# Editing an antibody against a Gallaecimonas transcriptional regulator

The target, a transcriptional regulator from Gallaecimonas (possibly one domain of it): MNQSLQFLDAAVFDEASGSIRLDATFNGWRIPCYFHASWFDESQLLAAQADDLINREQLRMEDVIEEALAAEALDVQGELHFD

The starting antibody Fv: VH: QVQLQESGPGLVKPSETLSLTCTVSGGSISSGGYYWGWIRQPPGKGLEWIGSIDYRGRTNYNPSLKSRVTISVDTSKNQFSLKMNSMTAADTAVYYCARTLHVRVRDVTDRYLSVSKYWGQGTLVTVSS VL: QSALTQPPSVSGAPGQRVAISCTGSSANIGAGNYVHWYQQLPRTAPKLLIYGNSNRPSGVPDRFSGSQSGTSASLVITGLQPEDEADYFCQSYDNSLNLLVFGTGTKVTVL

In silico complex, binder last:
């Protein structure tokens, strides 16, 4: 596996999707990655929860992103989605 | 590399409960956002998914087995376990544990990539008097 | 229990091409869910051979290839070798059961 995966930006709550977004940079390309409510065992995510969830879960988020990139699971918009 | 190893008794009497444990090494159940699954294979036959658990204890079971199956996780021991009640001869099989990646690929419709890359070596469980 | 349908066996001489079909339903392969293939040598655990319909993990020879169309998928082995004699299972995700679903398995015999 190529080792040029980086997480240069902070994870944030994405209002438009109601998810937590963590962007990866892979081989120089930006890959938006979205973690939806069920991934956190929630029925809905609220912006007020985001910092706490990110603090607790970011290493897990990064790990599954790496595996999904190895599996070439990008959608047609070049994004990853986790439930 | 992540490695999985099944352990438990190889012989179970009819009507009794099977109890198996999968020990994970080279990685951590609590550090990854994966599903930890149990699969079985009767001798000379195909593979049947039993169910899975994540690090938080969230389970998903095969509906045909759900009434008899309990999967649990102990993140402090880096283990997850299978209990299956009311065993019969039809339950004789090799039992595997595995780590599963589950990703939603959003195209025109949602499509799922769900794959088990890491498997244990398997343990034969025989149900016999 | 839903299973993906595979032929029970296929055979070929060394150097030949064999193909293994995997037929699902609108709830799994037909829903666009990805197909994976596992090779199982005698008395060993399944090993991931093809993932995401057509991708080979590192270390898998390029004589193995996969494809998907409609409700079906196919694994093709070209240049068949004696060490390819094994059981092969396809696997997908079933939306109606929310579970992984495996194929019935195909024994490849090298003549």
């Amino acid at each position: 596996m190529n080792q040029s995966l980086q997480f240069l930006d902070a994870a944030v709550f994405d209002e438009a999707s109601g998810s937590i977004r963590l962007d990866a940079t892979f081989n120089g390309w930006r890959i938006p990655c979205y973690f939806h409510a069920s991934w956190f065992d929630e029925s809905q995510l609220l912006a007020a929860q985001a910092d706490d969830l990110i603090n607790r879960e970011q290493l897990r988020m990064e790990d599954v992103i790496e595996e999904a990139l190895a599996a070439e699971a990008l959608d047609v918009q070049g994004e990853l989605h986790f439930d | 590399q992540v490695q999985l190893q099944e352990s438990g008794p190889g012989l179970v009497k009819p009507s009794e409960t099977l109890s198996l444990t999968c020990t994970v090494s080279g990685g951590s159940i609590s550090s990854g956002g994966y599903y930890w699954g149990w699969i079985r294979q009767p001798p000379g036959k195909g593979l049947e998914w039993i169910g899975s658990i994540d690090y938080r204890g969230r389970t998903n079971y095969n509906p045909s087995l759900k009434s008899r199956v309990t999967i649990s996780v102990d993140t402090s021991k880096n283990q997850f376990s299978l209990k299956m009640n009311s065993m019969t001869a039809a339950d004789t099989a090799v039992y595997y544990c595995a780590r599963t990646l589950h990703v939603r690929v959003r195209d025109v419709t949602d499509r799922y990539l769900s794959v088990s890359k890491y498997w244990g070596q398997g343990t034969l469980v025989t149900v016999s008097s | 229990q839903s299973a993906l349908t595979q032929p029970p066996s296929v055979s070929g001489a060394p150097g030949q091409r064999v193909a293994i079909s995997c037929t699902g339903s609108s709830a799994n392969i037909g829903a666009g869910n990805y197909v994976h293939w596992y090779q199982q040598l005698p008395r060993t655990a399944p090993k991931l051979l093809i993932y995401g319909n057509s991708n080979r993990p590192s270390g898998v020879p390029d004589r193995f290839s996969g494809s998907q169309s409609g409700t079906s998928a196919s694994l093709v082995i070209t240049g068949l070798q004696p060490e390819d004699e094994a059981d092969y299972f396809c696997q997908s995700y079933d939306n109606s059961l929310n579970l992984l679903v495996f194929g019935t398995g195909t024994k490849v015999t090298v003549l």

All structures and the effects of all edits were inferred by computation, not measured. H: and L: mark the antibody's heavy and light chains; unprefixed residues belong to the target. Numbering is sequential along each chain.

The site combined helical residues, including Trp39, Arg60, Glu67 and Ala71, with a strand around His81. CDR-H1 and CDR-H2 lay mainly against the helices, CDR-H3 stretched from Glu67 to the terminal Asp83, and the light chain met Ala70 and Ala71. Each step modified the incumbent, the best design so far.

## Step 1: H:Gly33Met + H:Tyr34Ile + H:Asp107Asn

H:Gly33 grazed Trp39, Arg60 and Val64. H:Tyr34 hydrogen-bonded to Asp63 and lay against it, Val64 and Glu67, while H:Asp107 bonded to Val76's backbone. The combination underperformed in silico and was dropped. It could not be placed reliably on the target, leaving the cause unclear.

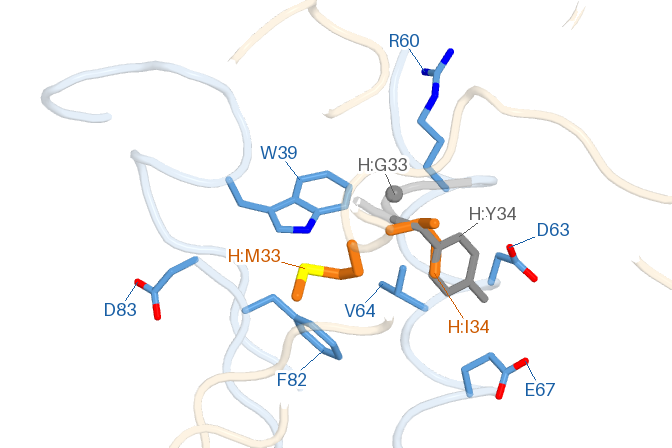
H:Gly33Met + H:Tyr34Ile laid onto the earlier pose near Trp39, Arg60, Asp63, Val64 and Glu67, with old side chains gray, new ones orange and target residues blue. Each close-up shows one of several predicted models, with close polar atoms joined by dashes; the description keeps to bonds found in a majority of the models.

## Step 2: L:Gly52Ser

L:Gly52 had no consistent target contact. Predicted binding was stronger with serine, which was kept. It hydrogen-bonded to Ala71's backbone, and L:Asn55 gained a bond to Glu72. A small polar residue probably helped anchor this edge of the interface.

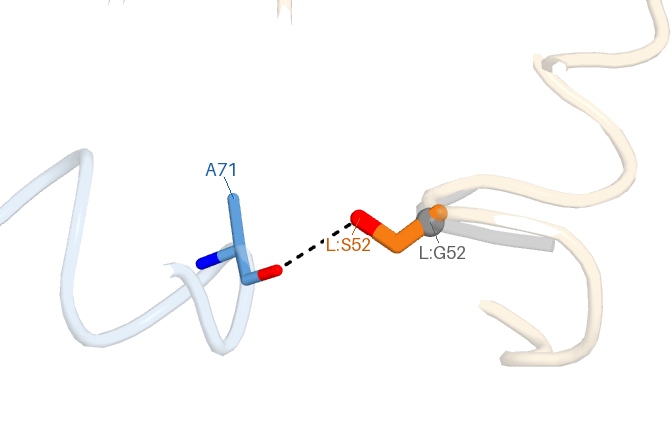
L:Gly52Ser beside Ala71.

## Step 3: H:Leu113Pro

H:Leu113 rested on Ala71 and Ala73. Proline scored far below the incumbent and was discarded. No dependable pose emerged, but proline restricts the backbone and lacks an amide hydrogen, so it may have distorted CDR-H3.

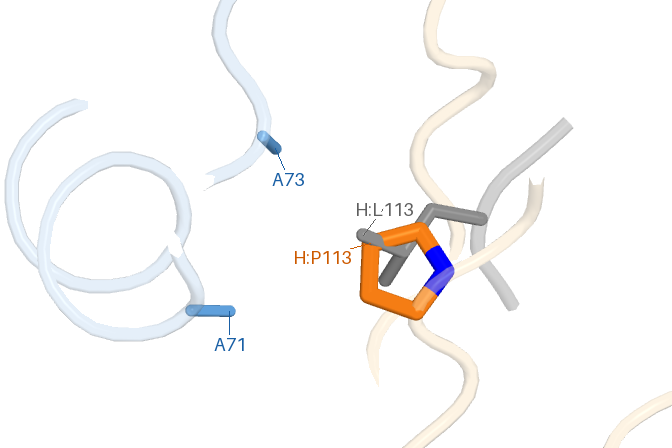
H:Leu113Pro with Ala71 and Ala73.

## Step 4: H:Arg106Ser

H:Arg106 lay against Asp75 and His81. The calculation favored serine, and it joined the incumbent. Its backbone hydrogen-bonded to that of Glu79, while H:Val103 and H:Val105 settled onto Leu80. The smaller side chain may have let the loop pair more closely with the target strand.

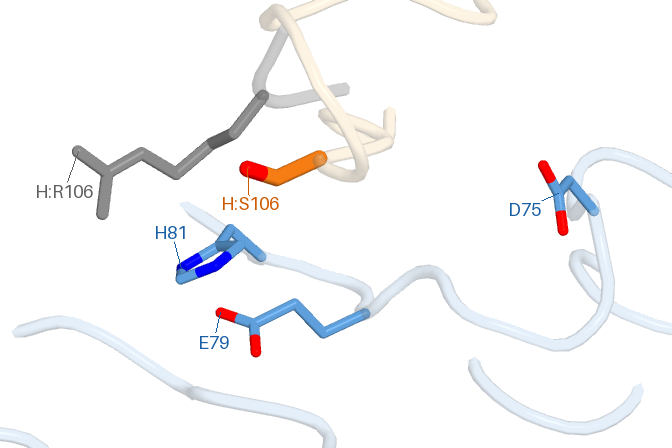
H:Arg106Ser with Asp75, Glu79 and His81.

## Step 5: H:Gly32Tyr + H:Gly33Trp + H:Val105Lys

Both glycines skimmed the surface around Arg60, and H:Val105 contacted Leu80. Predicted binding was much weaker, so the incumbent stood. Both new rings reached Phe82, but the lysine left Leu80, and H:Tyr35 and H:Tyr55 lost hydrogen bonds. Added bulk may have displaced existing contacts, though no single edit could be blamed.

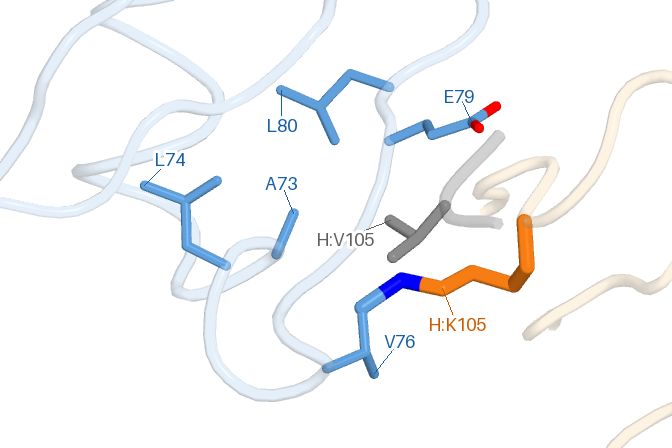
H:Val105Lys near Val76, Glu79 and Leu80.

## Step 6: H:Ser31Thr + H:Arg111Lys + H:Lys117Tyr

H:Ser31 brushed Arg60, H:Lys117 brushed Glu67, and H:Arg111 had no regular partner. The set was predicted to be harmful and was dropped. Threonine still brushed Arg60; the others made no lasting contact. Removing a positive charge near Glu67 may have mattered, but the contacts explained little.

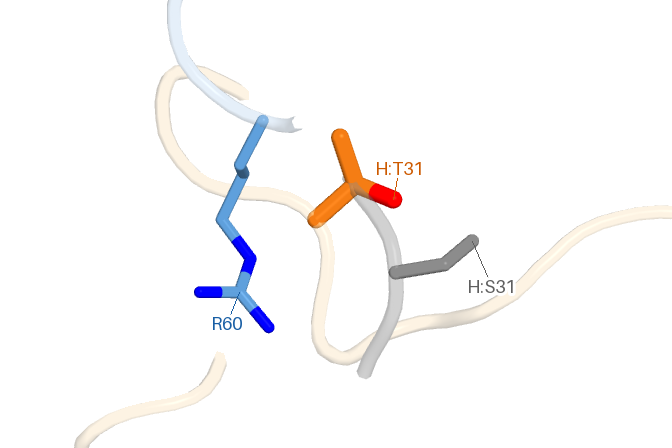
H:Ser31Thr near Arg60, with the old binder laid onto the new pose.

## Step 7: H:Leu101Asp

H:Leu101 packed against Glu67 and Ala68. Aspartate was strongly disfavored by the calculation, so leucine stayed. The new carboxylate sat near Glu67, probably replacing nonpolar packing with charge repulsion.

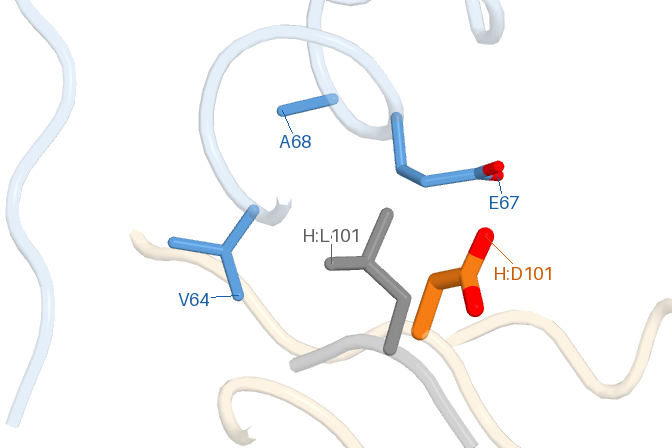
H:Leu101Asp with Val64, Glu67 and Ala68.

## Step 8: H:Ser31Ile + H:Gly32Tyr + L:Ser52Gly

H:Ser31 and H:Gly32 lightly touched Arg60, and L:Ser52 bonded to Ala71's backbone. The variant scored far below the incumbent and was set aside. Isoleucine met Arg60 and tyrosine met Trp39 and Glu57, but the Ala71 bond disappeared. Undoing step 2 plausibly contributed, as might crowding in CDR-H1.

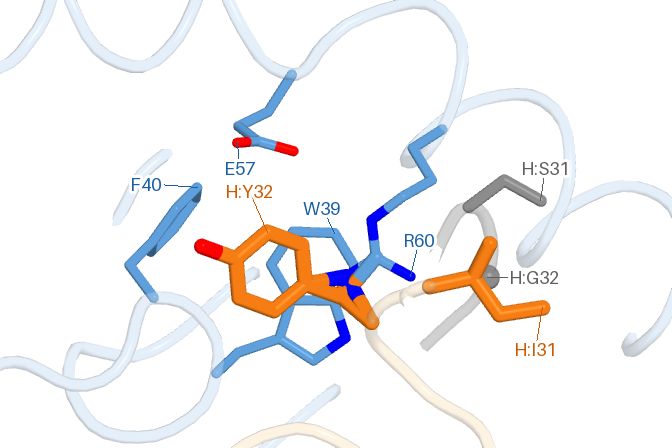
H:Ser31Ile + H:Gly32Tyr near Trp39, Glu57 and Arg60, with the old binder laid onto the new pose.

## Step 9: H:Tyr35Arg

H:Tyr35 hydrogen-bonded to Asp83's backbone. Predicted binding was weaker with arginine, which was not kept. It found no stable partner, and the contacts of H:Tyr55 shifted toward Ser38 and Asp41, suggesting that the ring at H:35 had helped position the loops.

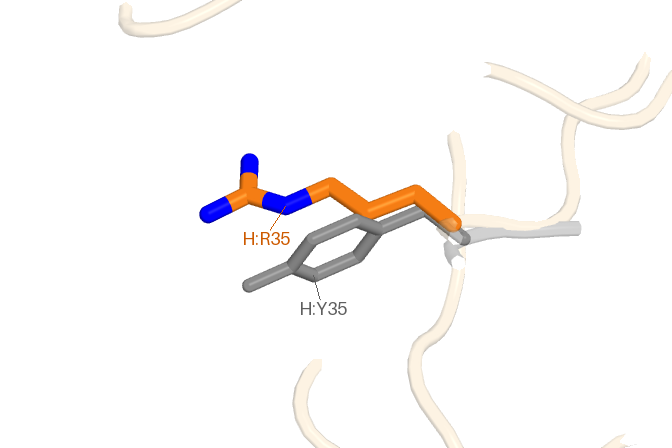
H:Tyr35Arg, with the old binder laid onto the new pose and no target residue close enough to draw.

## Step 10: H:Tyr55Trp

H:Tyr55 leaned on Arg60 and hydrogen-bonded to it and Glu57. Tryptophan outperformed it in silico and was carried forward. The indole gave up those bonds and packed against Trp39 and Arg60, so aromatic surface seemed to matter more here than the hydroxyl.

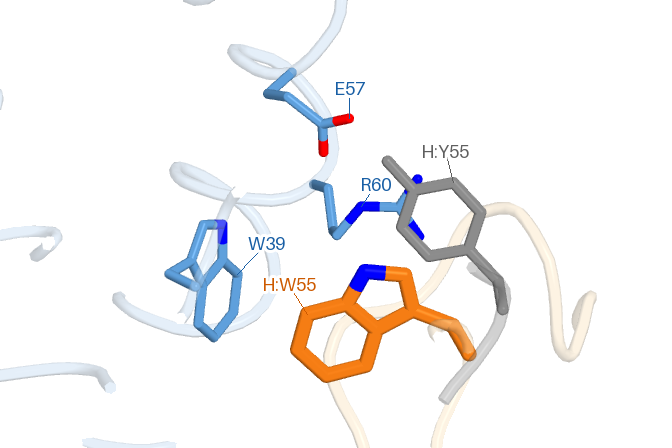
H:Tyr55Trp with Trp39, Glu57 and Arg60.

## Step 11: H:Arg56Val

H:Arg56 bonded to the backbones of Ser38 and Asp83 and touched Trp39 and Asp41. The calculation disfavored valine, so arginine remained. Of those contacts only Asp41 survived, presumably because valine's side chain is short and cannot donate hydrogen bonds.

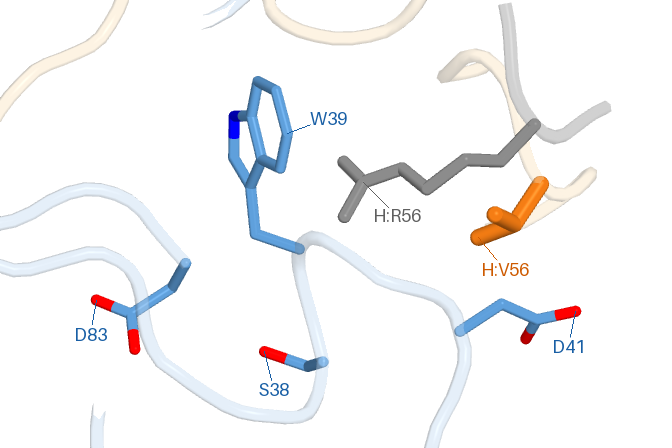
H:Arg56Val with Ser38, Trp39, Asp41 and Asp83.

## Step 12: H:Trp55Phe + H:Val103Tyr + H:Leu113Asn

H:Trp55 contacted Trp39 and Arg60, H:Val103 sat on Leu80 and Phe82, and H:Leu113 on Ala71 and Glu72. The combination scored above the incumbent and replaced it. Phenylalanine retained Arg60, while asparagine made only glancing contact. H:Tyr103 kept valine's partners, added Ala68, Ala71 and Glu72, and hydrogen-bonded to Glu72 and Ala68's backbone. Bridging helix and strand this way may have helped, although no edit was tested alone.

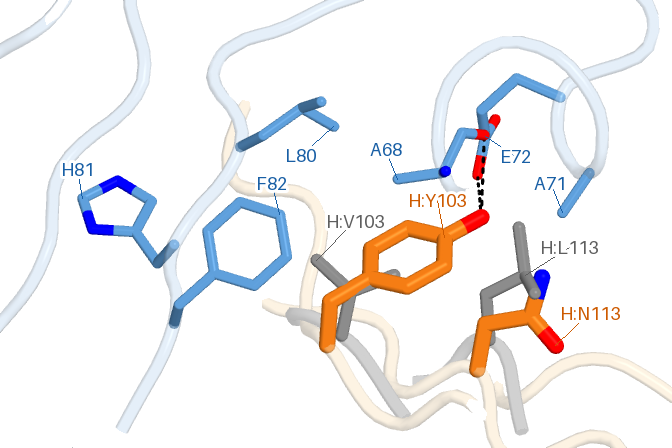
H:Val103Tyr + H:Leu113Asn with Ala68, Ala71, Glu72, Leu80 and Phe82.

## Step 13: L:Tyr34Phe

L:Tyr34 lay against Glu72 and hydrogen-bonded to it. The edit was predicted to be very harmful and was rejected. Phenylalanine preserved the packing but not the bond, pointing to the hydroxyl as the important feature.

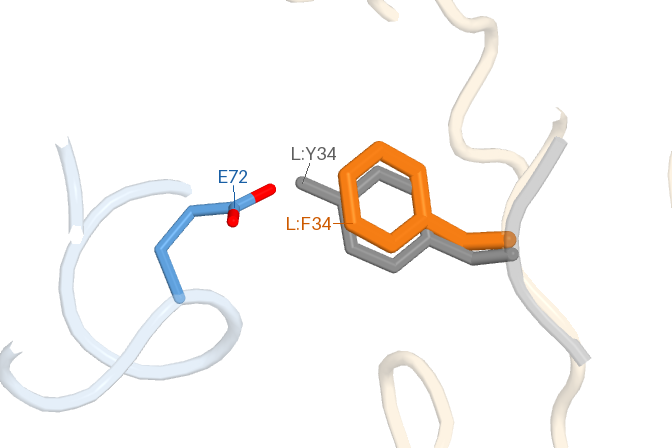
L:Tyr34Phe beside Glu72.

## Step 14: H:Phe55Arg

H:Phe55 rested against Arg60. Arginine underperformed by a wide margin in silico, and phenylalanine stayed. The new side chain formed a salt bridge with Glu57 but also sat beside positively charged Arg60. Repulsion and loss of the ring probably outweighed the bridge.

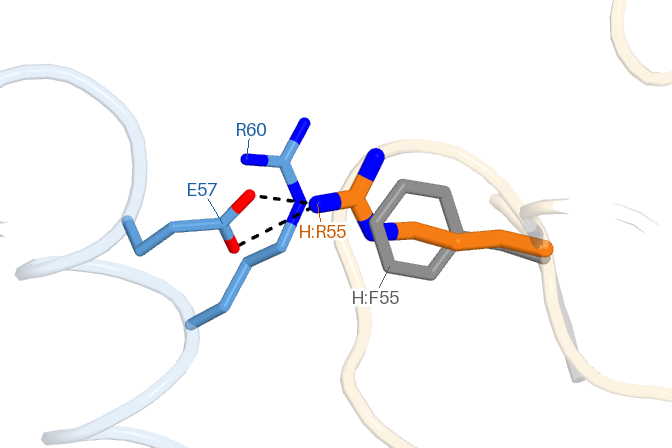
H:Phe55Arg with Glu57 and Arg60.

## Step 15: H:Ser31Ile

H:Ser31 only grazed Arg60. Predicted binding was far weaker with isoleucine, leaving the incumbent unchanged. Isoleucine grazed Arg60 too, and H:Arg58 lost its contact with Asp41, hardly enough to explain so large an effect. The loop may tolerate β-branched residues poorly here, which would also fit steps 6 and 8.

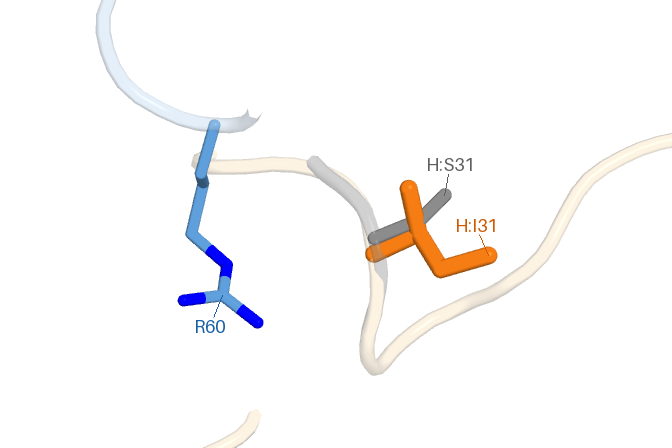
H:Ser31Ile near Arg60.

## Step 16: H:Arg104Thr

H:Arg104 paired backbones with His81, packed against it and formed a salt bridge with Asp83. Threonine scored far below the incumbent and was discarded. Only the backbone bond persisted, suggesting that arginine's reach and charge mattered.

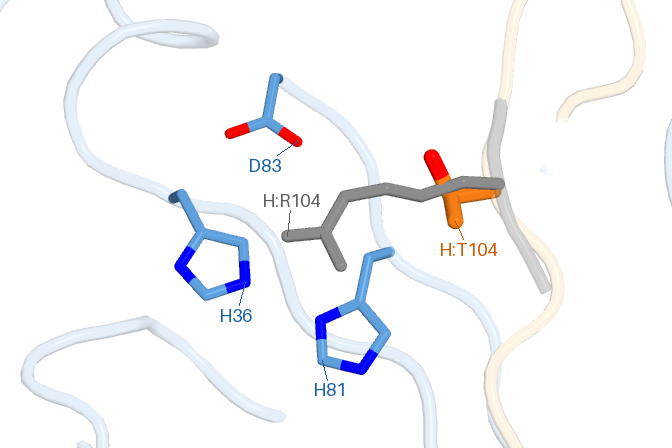
H:Arg104Thr with His36, His81 and Asp83.

## The final design

The best design overall carried H:Tyr55Phe + H:Val103Tyr + H:Arg106Ser + H:Leu113Asn + L:Gly52Ser. Its predicted binding was far stronger than the starting antibody's, and its interface was modelled with confidence.

Its sequence: VH: QVQLQESGPGLVKPSETLSLTCTVSGGSISSGGYYWGWIRQPPGKGLEWIGSIDFRGRTNYNPSLKSRVTISVDTSKNQFSLKMNSMTAADTAVYYCARTLHYRVSDVTDRYNSVSKYWGQGTLVTVSS VL: QSALTQPPSVSGAPGQRVAISCTGSSANIGAGNYVHWYQQLPRTAPKLLIYSNSNRPSGVPDRFSGSQSGTSASLVITGLQPEDEADYFCQSYDNSLNLLVFGTGTKVTVL

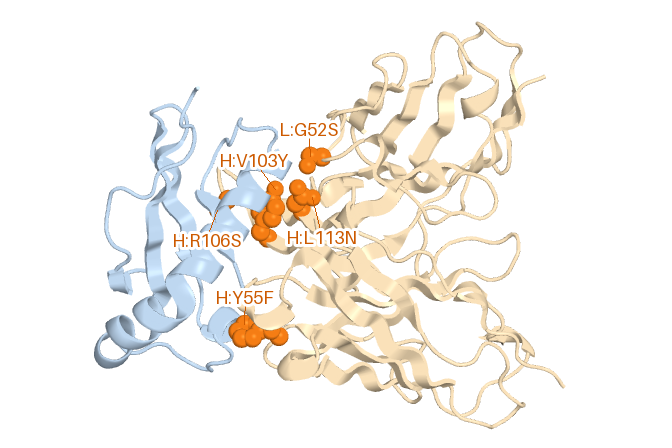
The final complex, with the target pale blue, the binder pale orange and side chains that differ from the start as orange spheres.

## What this target wants from a binder

Along the strand, the predictions favored backbone pairing with Glu79 and His81, with a small serine at H:106 and arginine at H:104 reaching Asp83. Tyrosine at H:103 spanned strand and helix, though it was favored only as part of a combination.

On the helices, they favored an aromatic ring at H:55 against Arg60, a long hydrogen-bond donor at H:56 near Trp39, and nonpolar leucine at H:101. The light chain was best served by serine at L:52 for Ala71's backbone and a tyrosine hydroxyl at L:34 for Glu72. The final model also retained H:Tyr34 on Asp63, H:Tyr35 on Asp83 and the untested salt bridge from H:Arg99 to Glu67.

The predictions disfavored negative charge at H:101, positive charge at H:55, proline at H:113 and isoleucine at H:31. Every variant that enlarged H:31, H:32 or H:33 scored below its incumbent, although most carried other edits too.